A protein surface built largely of β-strands and short side chains gives a binder little to hold. The site considered here, on a cupin type-2 domain-containing protein from Hyphomonadaceae, is rich in alanine, valine and glycine, with glutamates scattered among them. A nanobody (VHH) has to cover small nonpolar groups without stranding nearby charges or backbone amides away from water.

Target sequence: MTTILQSEVFMNSPVEEATDLGGGIRRTLLGYDDKILMAKVWFEAEAVGAVHTHPHSQVTYVVSGQFAAEVGGQTQLLGEGGCFFVPSMAPHGVVCVEPGILIDVFSPAREDFLAVEE

Starting nanobody: DVQLVESGGGVVQPGGSLRLSCVASGYGSGIKVFGWYRQAPGKEREKVAHIVGPDIPDYADSAKGRFTISRDESKNTVYLQMNSLRPEDTAAYYCRAPDLRNNERYWGQGTLVTVSS

Predicted starting complex, target first:
Amino acid sequence: MTTILQSEVFMNSPVEEATDLGGGIRRTLLGYDDKILMAKVWFEAEAVGAVHTHPHSQVTYVVSGQFAAEVGGQTQLLGEGGCFFVPSMAPHGVVCVEPGILIDVFSPAREDFLAVEE
Amino acid sequence: DVQLVESGGGVVQPGGSLRLSCVASGYGSGIKVFGWYRQAPGKEREKVAHIVGPDIPDYADSAKGRFTISRDESKNTVYLQMNSLRPEDTAAYYCRAPDLRNNERYWGQGTLVTVSS
Repeated sequence: MTTILQSEVFMNSPVEEATDLGGGIRRTLLGYDDKILMAKVWFEAEAVGAVHTHPHSQVTYVVSGQFAAEVGGQTQLLGEGGCFFVPSMAPHGVVCVEPGILIDVFSPAREDFLAVEE
Repeated sequence: DVQLVESGGGVVQPGGSLRLSCVASGYGSGIKVFGWYRQAPGKEREKVAHIVGPDIPDYADSAKGRFTISRDESKNTVYLQMNSLRPEDTAAYYCRAPDLRNNERYWGQGTLVTVSS
């Protein structure tokens, strides 16, 4: 038997409700089920999303600001409207060059983001 | 230990040129963004330029067309070539780099640039 977590179907995302991840980064989870998860992430200038890997495919969209994004050892500067795709297990990270907001979408859902205390 | 060491500052006349260097150590292979910032007396520190990856520059409006940022990855060094200098470019110039391994952000100690008649 699989326990399936699911978000509400409509939501707002005020920054005041975001989780402080430290280092100038705040995050909130938006819509999700077991197949997909969207997160909104606020970055202060010079904040770093450290390079890491995961099996989930990811697409990231730049809502505002400027970000140096690294995927698979390649780096690009992305501003508003830019995006990047992370294939499964590709190393990736970001540096916030000008303060802004990213939208991350994962498929399947990042269950580690959903595994909150009982 | 991460260190950033700037050099190349000095006194020049208006219209002159200077080349600043920033040597980074302690970073290993992880440095992807370098920035040059400046602070004039009594003013806030402001962006001059960033270089992203090996060769993607980003300039403040005050620097466009006059300054060029570049990087020599083999020497772990970032340069700022400043041409057509003006008195308003007088400032302490600082190198800055974030560390992708631990979300730390580093400044150098600065190098002074004075542009005066």

Residues are numbered sequentially along each chain, not by an antibody scheme, and mutations are always in the nanobody. All structures and binding effects are computed, and none has been tested by experiment. The starting design, which the model cannot place reliably on the target, is the first running best.

The first trial makes P98V in CDR3, where Pro98 has no dependable contacts to lose. The variant is a poorer predicted binder and is dropped. Its position is just as uncertain, so contacts cannot explain the decline.

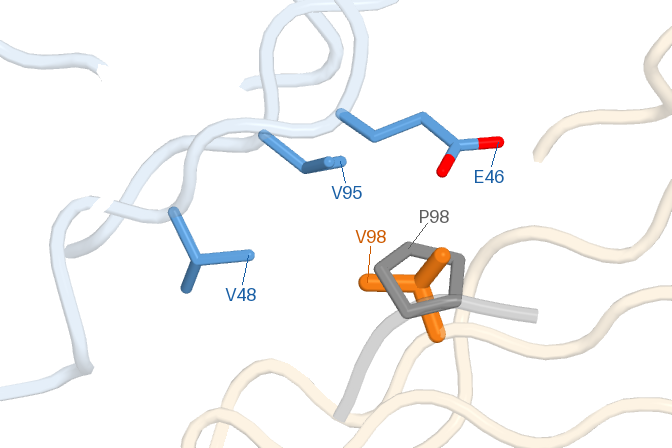
P98V near the target's Glu46, Val48 and Val95, with the old side chain gray, the new one orange and target residues blue. Each close-up shows one of several predicted models, with close polar atoms joined by dashes; a bond that most other predictions lack is treated as absent in the text.

Trial 2 combines P98V with G53L in CDR2 and L100E in CDR3, again from the unplaced start. The predicted effect is positive, and this becomes the running best. A defined pose appears: Val98 meets the target's Val48, while Glu100 lies against the target's Val48 and Ala50 and hydrogen-bonds to the backbone of Val51. Leu53 has no consistent partner yet. The hydrogen bond may help locate CDR3, though no mutation can be credited alone.

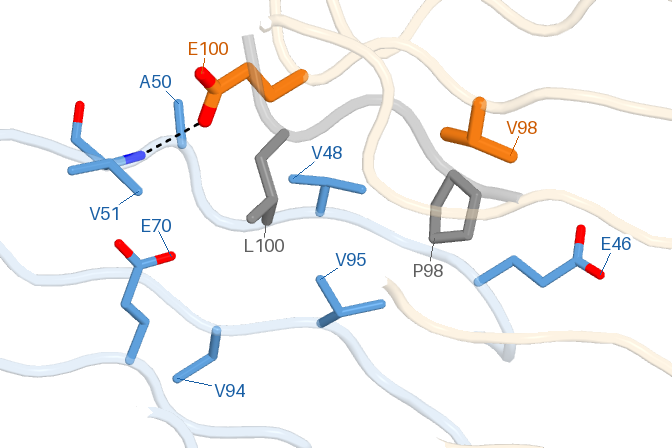
L100E and P98V with the target's Glu46, Val48, Ala50 and Val51.

Next come R96F and R105L in CDR3. Arg96 forms a salt bridge with the target's Glu46, and Arg105 hydrogen-bonds to the backbone of its Gly23. The pair is predicted to be very harmful and is discarded. The pose dissolves, plausibly because neither nonpolar replacement can pair with a carboxylate or donate a side-chain hydrogen bond.

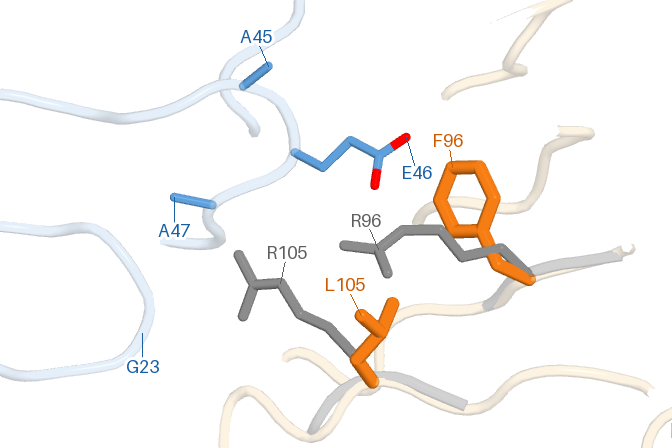
R105L and R96F laid onto the earlier pose, near the target's Gly23, Ala45 and Glu46.

Trial 4 pairs V52L with E100T. Val52 in CDR2 rests on the target's Ala68 and Val95, and Glu100 holds the backbone of its Val51. By the model, the variant is much less likely to bind, and it is set aside. No reliable pose remains. Leucine may crowd a close fit, or threonine may be too short to reach the backbone.

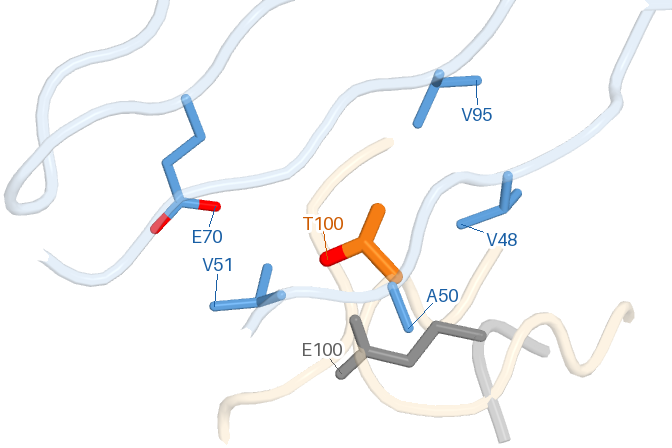
E100T near the target's Val48, Ala50 and Val51.

Trial 5 makes D99S and N103S in CDR3. Asp99 has no regular partner, while Asn103 touches the target's Gly23 and Val48, hydrogen-bonding to the latter's backbone. The result is a better predicted binder, and both mutations are kept. Ser103 bonds to both backbones, and Ser99 grazes Val48. The nanobody's Arg105 gains a bond to the target's Ala45 backbone and its Ile56 reaches Thr75, although its Val33 and His50 lose contacts. A small hydroxyl may suit this stretch of backbone, and shedding a negative charge could also help near an acidic site.

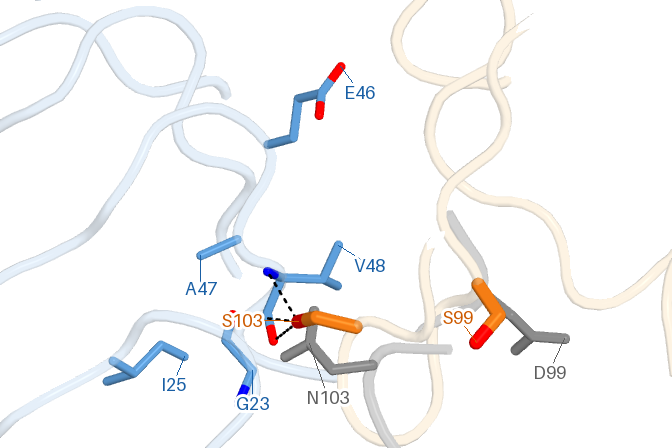
N103S and D99S with the target's Gly23, Glu46 and Val48.

Trial 6 tests D55T alone, at a CDR2 aspartate with no lasting target contact. It is predicted to be helpful and joins the running best. Thr55 makes no firm contact either, but the neighboring Leu53 settles on the target's Ala68 and Thr75, and Val52 trades the target's Ala68 for Val97. The benefit seems indirect, arising perhaps from loop shape or reduced negative charge.

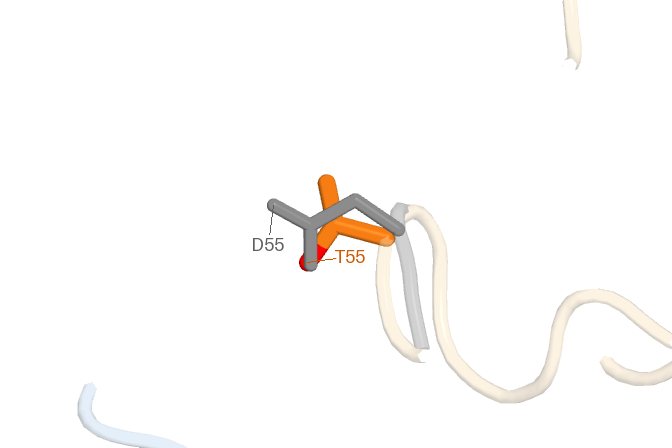
D55T, with no target residue close enough to be drawn.

In trial 7, V33L alters a CDR1 residue that in the current model touches the target's Glu46, and P54G alters a CDR2 proline with no stable partner. The predicted effect is positive, so both carry forward. Leu33 spans the target's Glu46 and Val95, while Gly54 stays unengaged. The nanobody's Val52 moves back to Ala68, its Leu53 reaches Glu70, and its Asn102 bonds to the Gly23 backbone. Longer reach and a more pliable CDR2 could each contribute.

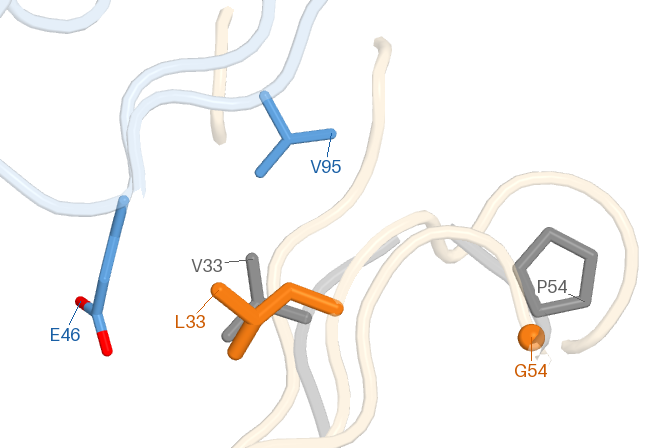
V33L and P54G with the target's Glu46 and Val95.

Trial 8 introduces V52F, R96W and E100L, at residues that engage the target's Ala68 and Val95, its Glu46, and its Ala50 and Val51, respectively. This is a far poorer predicted binder and is not retained. The model no longer finds a convincing placement. Added nonpolar bulk probably cannot substitute for a salt bridge and a backbone hydrogen bond.

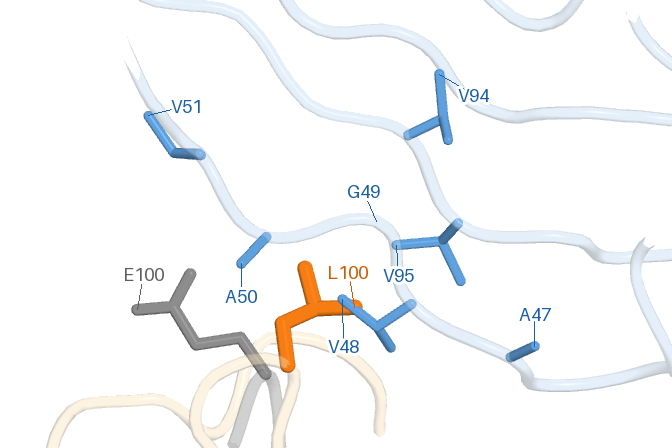
E100L laid onto the earlier pose, near the target's Val48, Ala50 and Val51.

Trial 9 makes L53K and R96K. Leu53 now covers the target's Ala68, Ala69, Glu70, Thr75 and Val95, and Arg96 pairs with its Glu46. The predicted effect is strongly negative, and the running best stands. Lys96 keeps the salt bridge, but Lys53 only brushes Thr75. The uncovered patch is the likelier cause, though lysine may also be an imperfect stand-in for arginine.

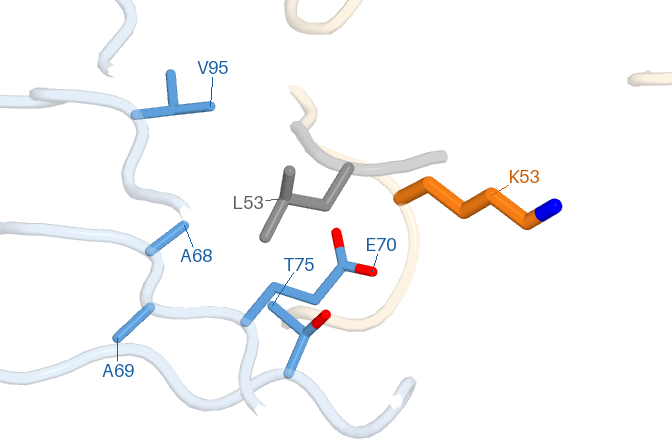
L53K with the target's Ala68, Ala69, Glu70, Thr75 and Val95.

Trial 10 takes the same leucine to glycine, L53G, and adds D58N at a CDR2 residue lying on the target's Val97. The model finds the variant less likely to bind, so it is dropped. Asn58 preserves its contact, whereas Gly53 retains just a trace of contact with the target's Thr75. This suggests that the leucine side chain does useful work.

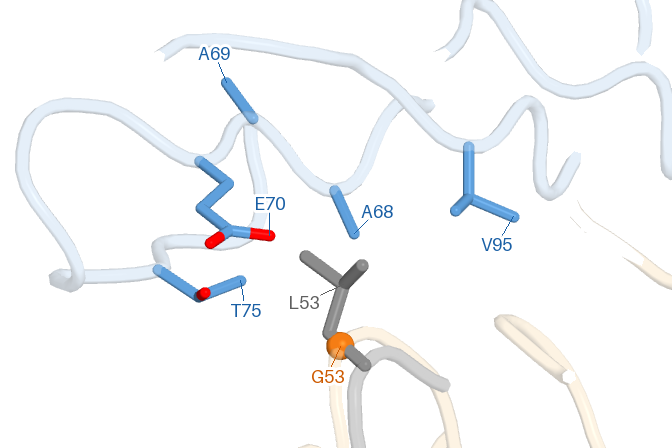
L53G with the target's Ala68, Glu70, Thr75 and Val95.

Trial 11 combines L33N, N102Y and S103I. Leu33 touches the target's Glu46 and Val95, Asn102 bonds to its Gly23 backbone, and Ser103 to those of Gly23 and Val48. The set is predicted to be very harmful and is rejected. With no dependable pose left, the cause is unclear, but the mutations both make a packing residue polar and put bulk where small polar groups met backbone.

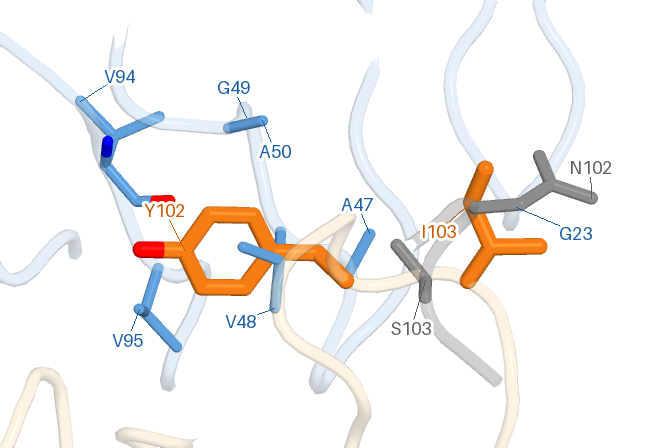
S103I and N102Y laid onto the earlier pose, near the target's Gly23, Ala47 and Val48.

T55P and V98I follow in trial 12. Thr55 skims the target's Thr75, and Val98 sits against its Glu46. The outcome is a much poorer predicted binder, which is discarded. Both new residues keep those contacts, yet the nanobody's Ser103 loses its hold on Gly23 and Val48. An extra methyl group or a stiffer CDR2 may shift the fit enough to break bonds elsewhere.

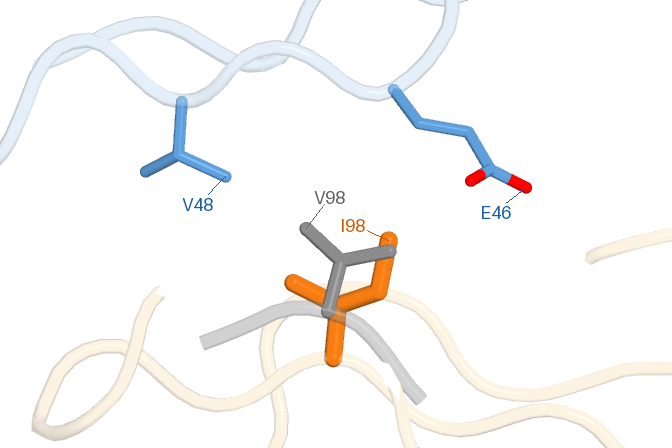
V98I with the target's Glu46 and Val48.

Trial 13 makes S103T and R105F. Ser103 bonds to the target's Gly23 and Val48, while Arg105 bonds to its Ala45 backbone and forms a salt bridge with Glu46. The predicted effect is sharply negative, and neither is kept. Both replacements disengage, and new contacts from the nanobody's Asn102 apparently fail to compensate. Phenylalanine lacks arginine's charge and donors, and threonine's branch may hinder a close approach.

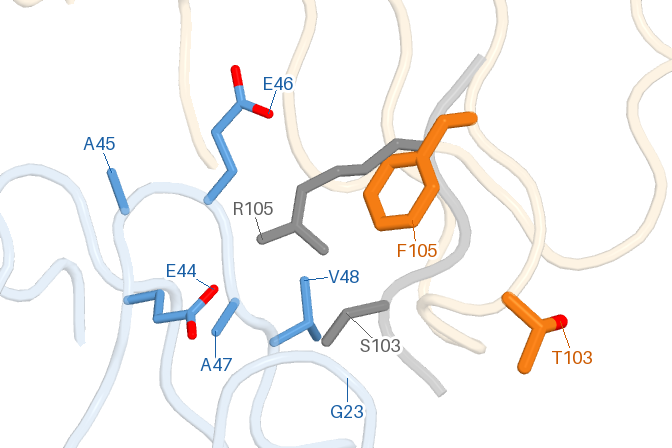
R105F and S103T with the target's Gly23, Ala45, Glu46 and Val48.

Trial 14 brings D58M, R96S and S103N, at residues contacting the target's Val97, its Glu46, and its Gly23 and Val48, respectively. Binding is far less likely by the model, so the running best stays. Asn103 maintains both backbone bonds and Met58 moves to the target's Leu77, but Ser96 has no partner. Losing Arg96 is the leading suspect, even though framework Lys47 picks up a salt bridge to Glu46.

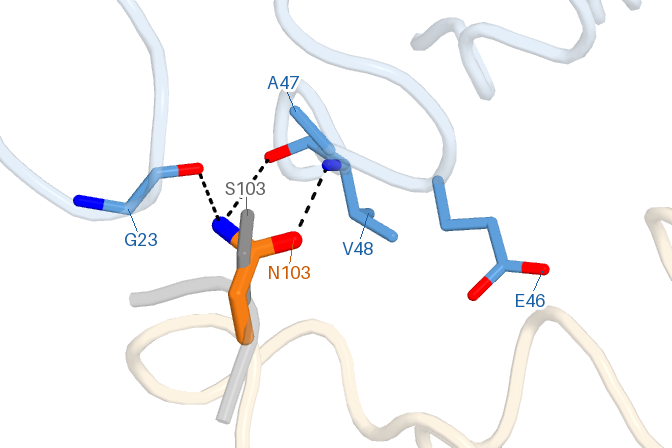
S103N with the target's Gly23, Glu46 and Val48.

Trial 15 pairs L53Y with S99E, changing the leucine over the target's Ala68 patch and a serine at the fringe of its Val48. The pair is predicted to be harmful and is left behind. Tyr53 covers most of the patch and bonds to the Ala68 backbone, and Glu99 stays peripheral. However, the nanobody's Lys32 loses its salt bridge to Glu70, and its Asn102 lets go of Gly23. The ring's bulk or the added negative charge could be responsible.

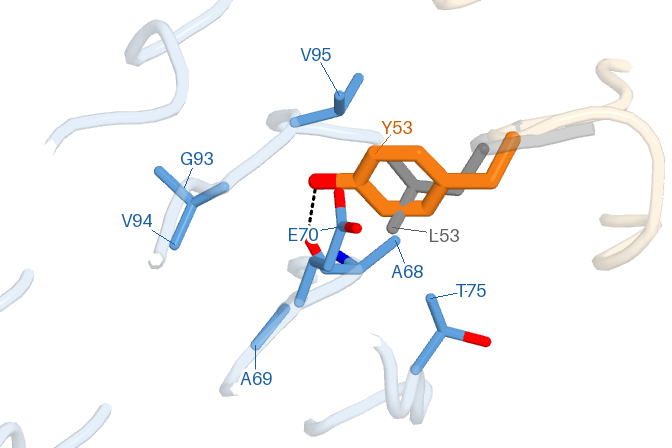
L53Y with the target's Ala68, Glu70, Thr75 and Val95.

Trial 16 makes P57L and D58L in CDR2. Pro57 has no persistent contact, and Asp58 lies on the target's Val97. The variant is a better predicted binder and becomes the running best. Leu57 remains unengaged, while Leu58 offers Val97 a nonpolar partner in place of a carboxylate. The nanobody's Thr55 now hydrogen-bonds to Thr75, and its Ile56 meets Ala68. Better chemical matching and the removal of proline's constraint may both count.

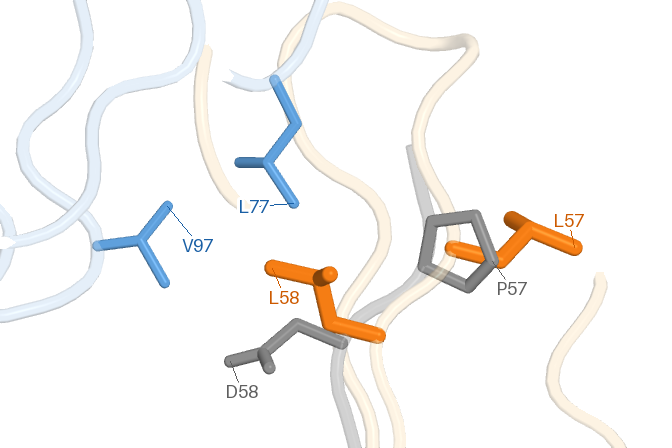
D58L and P57L with the target's Leu77 and Val97.

Trial 17 revisits the leucine over the target's Ala68 and the serine beside its Val48, with L53V and S99L. Together they are predicted to be harmless but no real improvement, so the running best is unchanged. Val53 holds the patch except for Ala69, and Leu99 hardly reaches Val48. A smaller branched hydrocarbon seems adequate at position 53.

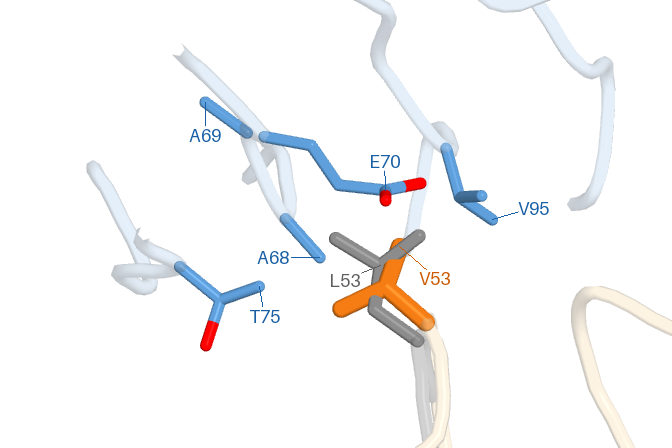
L53V with the target's Ala68, Ala69, Glu70, Thr75 and Val95.

Trial 18 combines L53R, R96H and E100I, at residues engaging the target's Ala68 patch, its Glu46, and its Val48, Ala50 and Val51, respectively. The predicted effect is strongly negative, and the variant is dropped. It has no trustworthy pose. Charge on a packing surface, a short and mostly neutral histidine, and a lost hydrogen bond are all plausible causes.

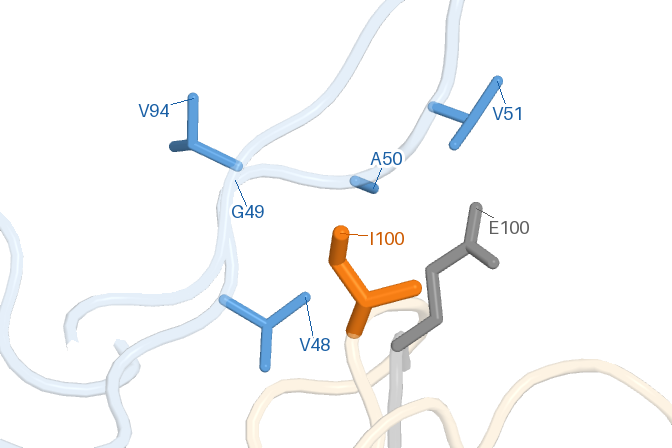
E100I laid onto the earlier pose, near the target's Val48, Ala50 and Val51.

The overall best comes from trial 16 and carries V33L, G53L, P54G, D55T, P57L, D58L, P98V, D99S, L100E and N103S. It is a far better predicted binder than the start, with a confidently modeled interface.

Final nanobody: DVQLVESGGGVVQPGGSLRLSCVASGYGSGIKLFGWYRQAPGKEREKVAHIVLGTILLYADSAKGRFTISRDESKNTVYLQMNSLRPEDTAAYYCRAVSERNSERYWGQGTLVTVSS

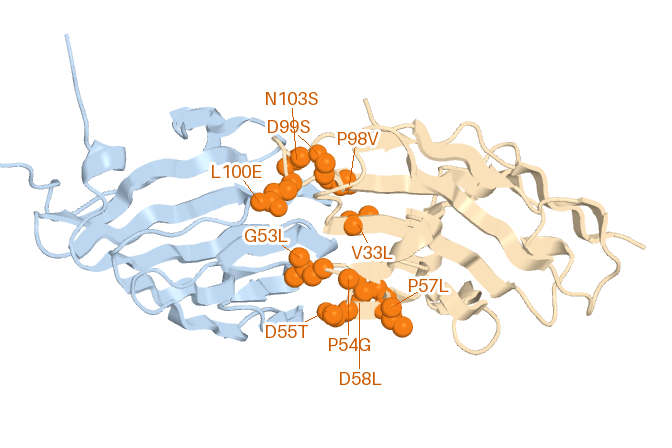
The final complex, with the target pale blue, the nanobody pale orange and side chains that differ from the start as orange spheres.

For this target, the predictions favor aliphatic side chains of moderate size in CDR2: Val52 and leucine or valine at 53 over the target's Ala68 and Val95, Ile56 by its Gln76 and Leu77, and Leu58 on its Val97, with Thr55 bonding to Thr75. They also favor partners for the target's glutamates. Glu46 takes a salt bridge from Arg96, a hydrogen bond from framework Tyr37 and packing from Leu33 and Val98, while the nanobody's Lys32 and Lys47 pair with Glu70 and Glu98. In CDR3, polar side chains address the target's backbone: Glu100 at Val51, Ser103 at Gly23 and Val48, and Arg105 at Ala45.

The predictions disfavor replacing Arg96, Glu100 or Arg105, enlarging Val52 or Ser103, and putting a positive charge, tyrosine or glycine at 53. These warnings rest on combined mutations, so each is tentative on its own. Overall, the model prefers a binder that covers the small nonpolar patches snugly, carries little acidic charge in CDR2, and keeps its polar anchors in CDR3.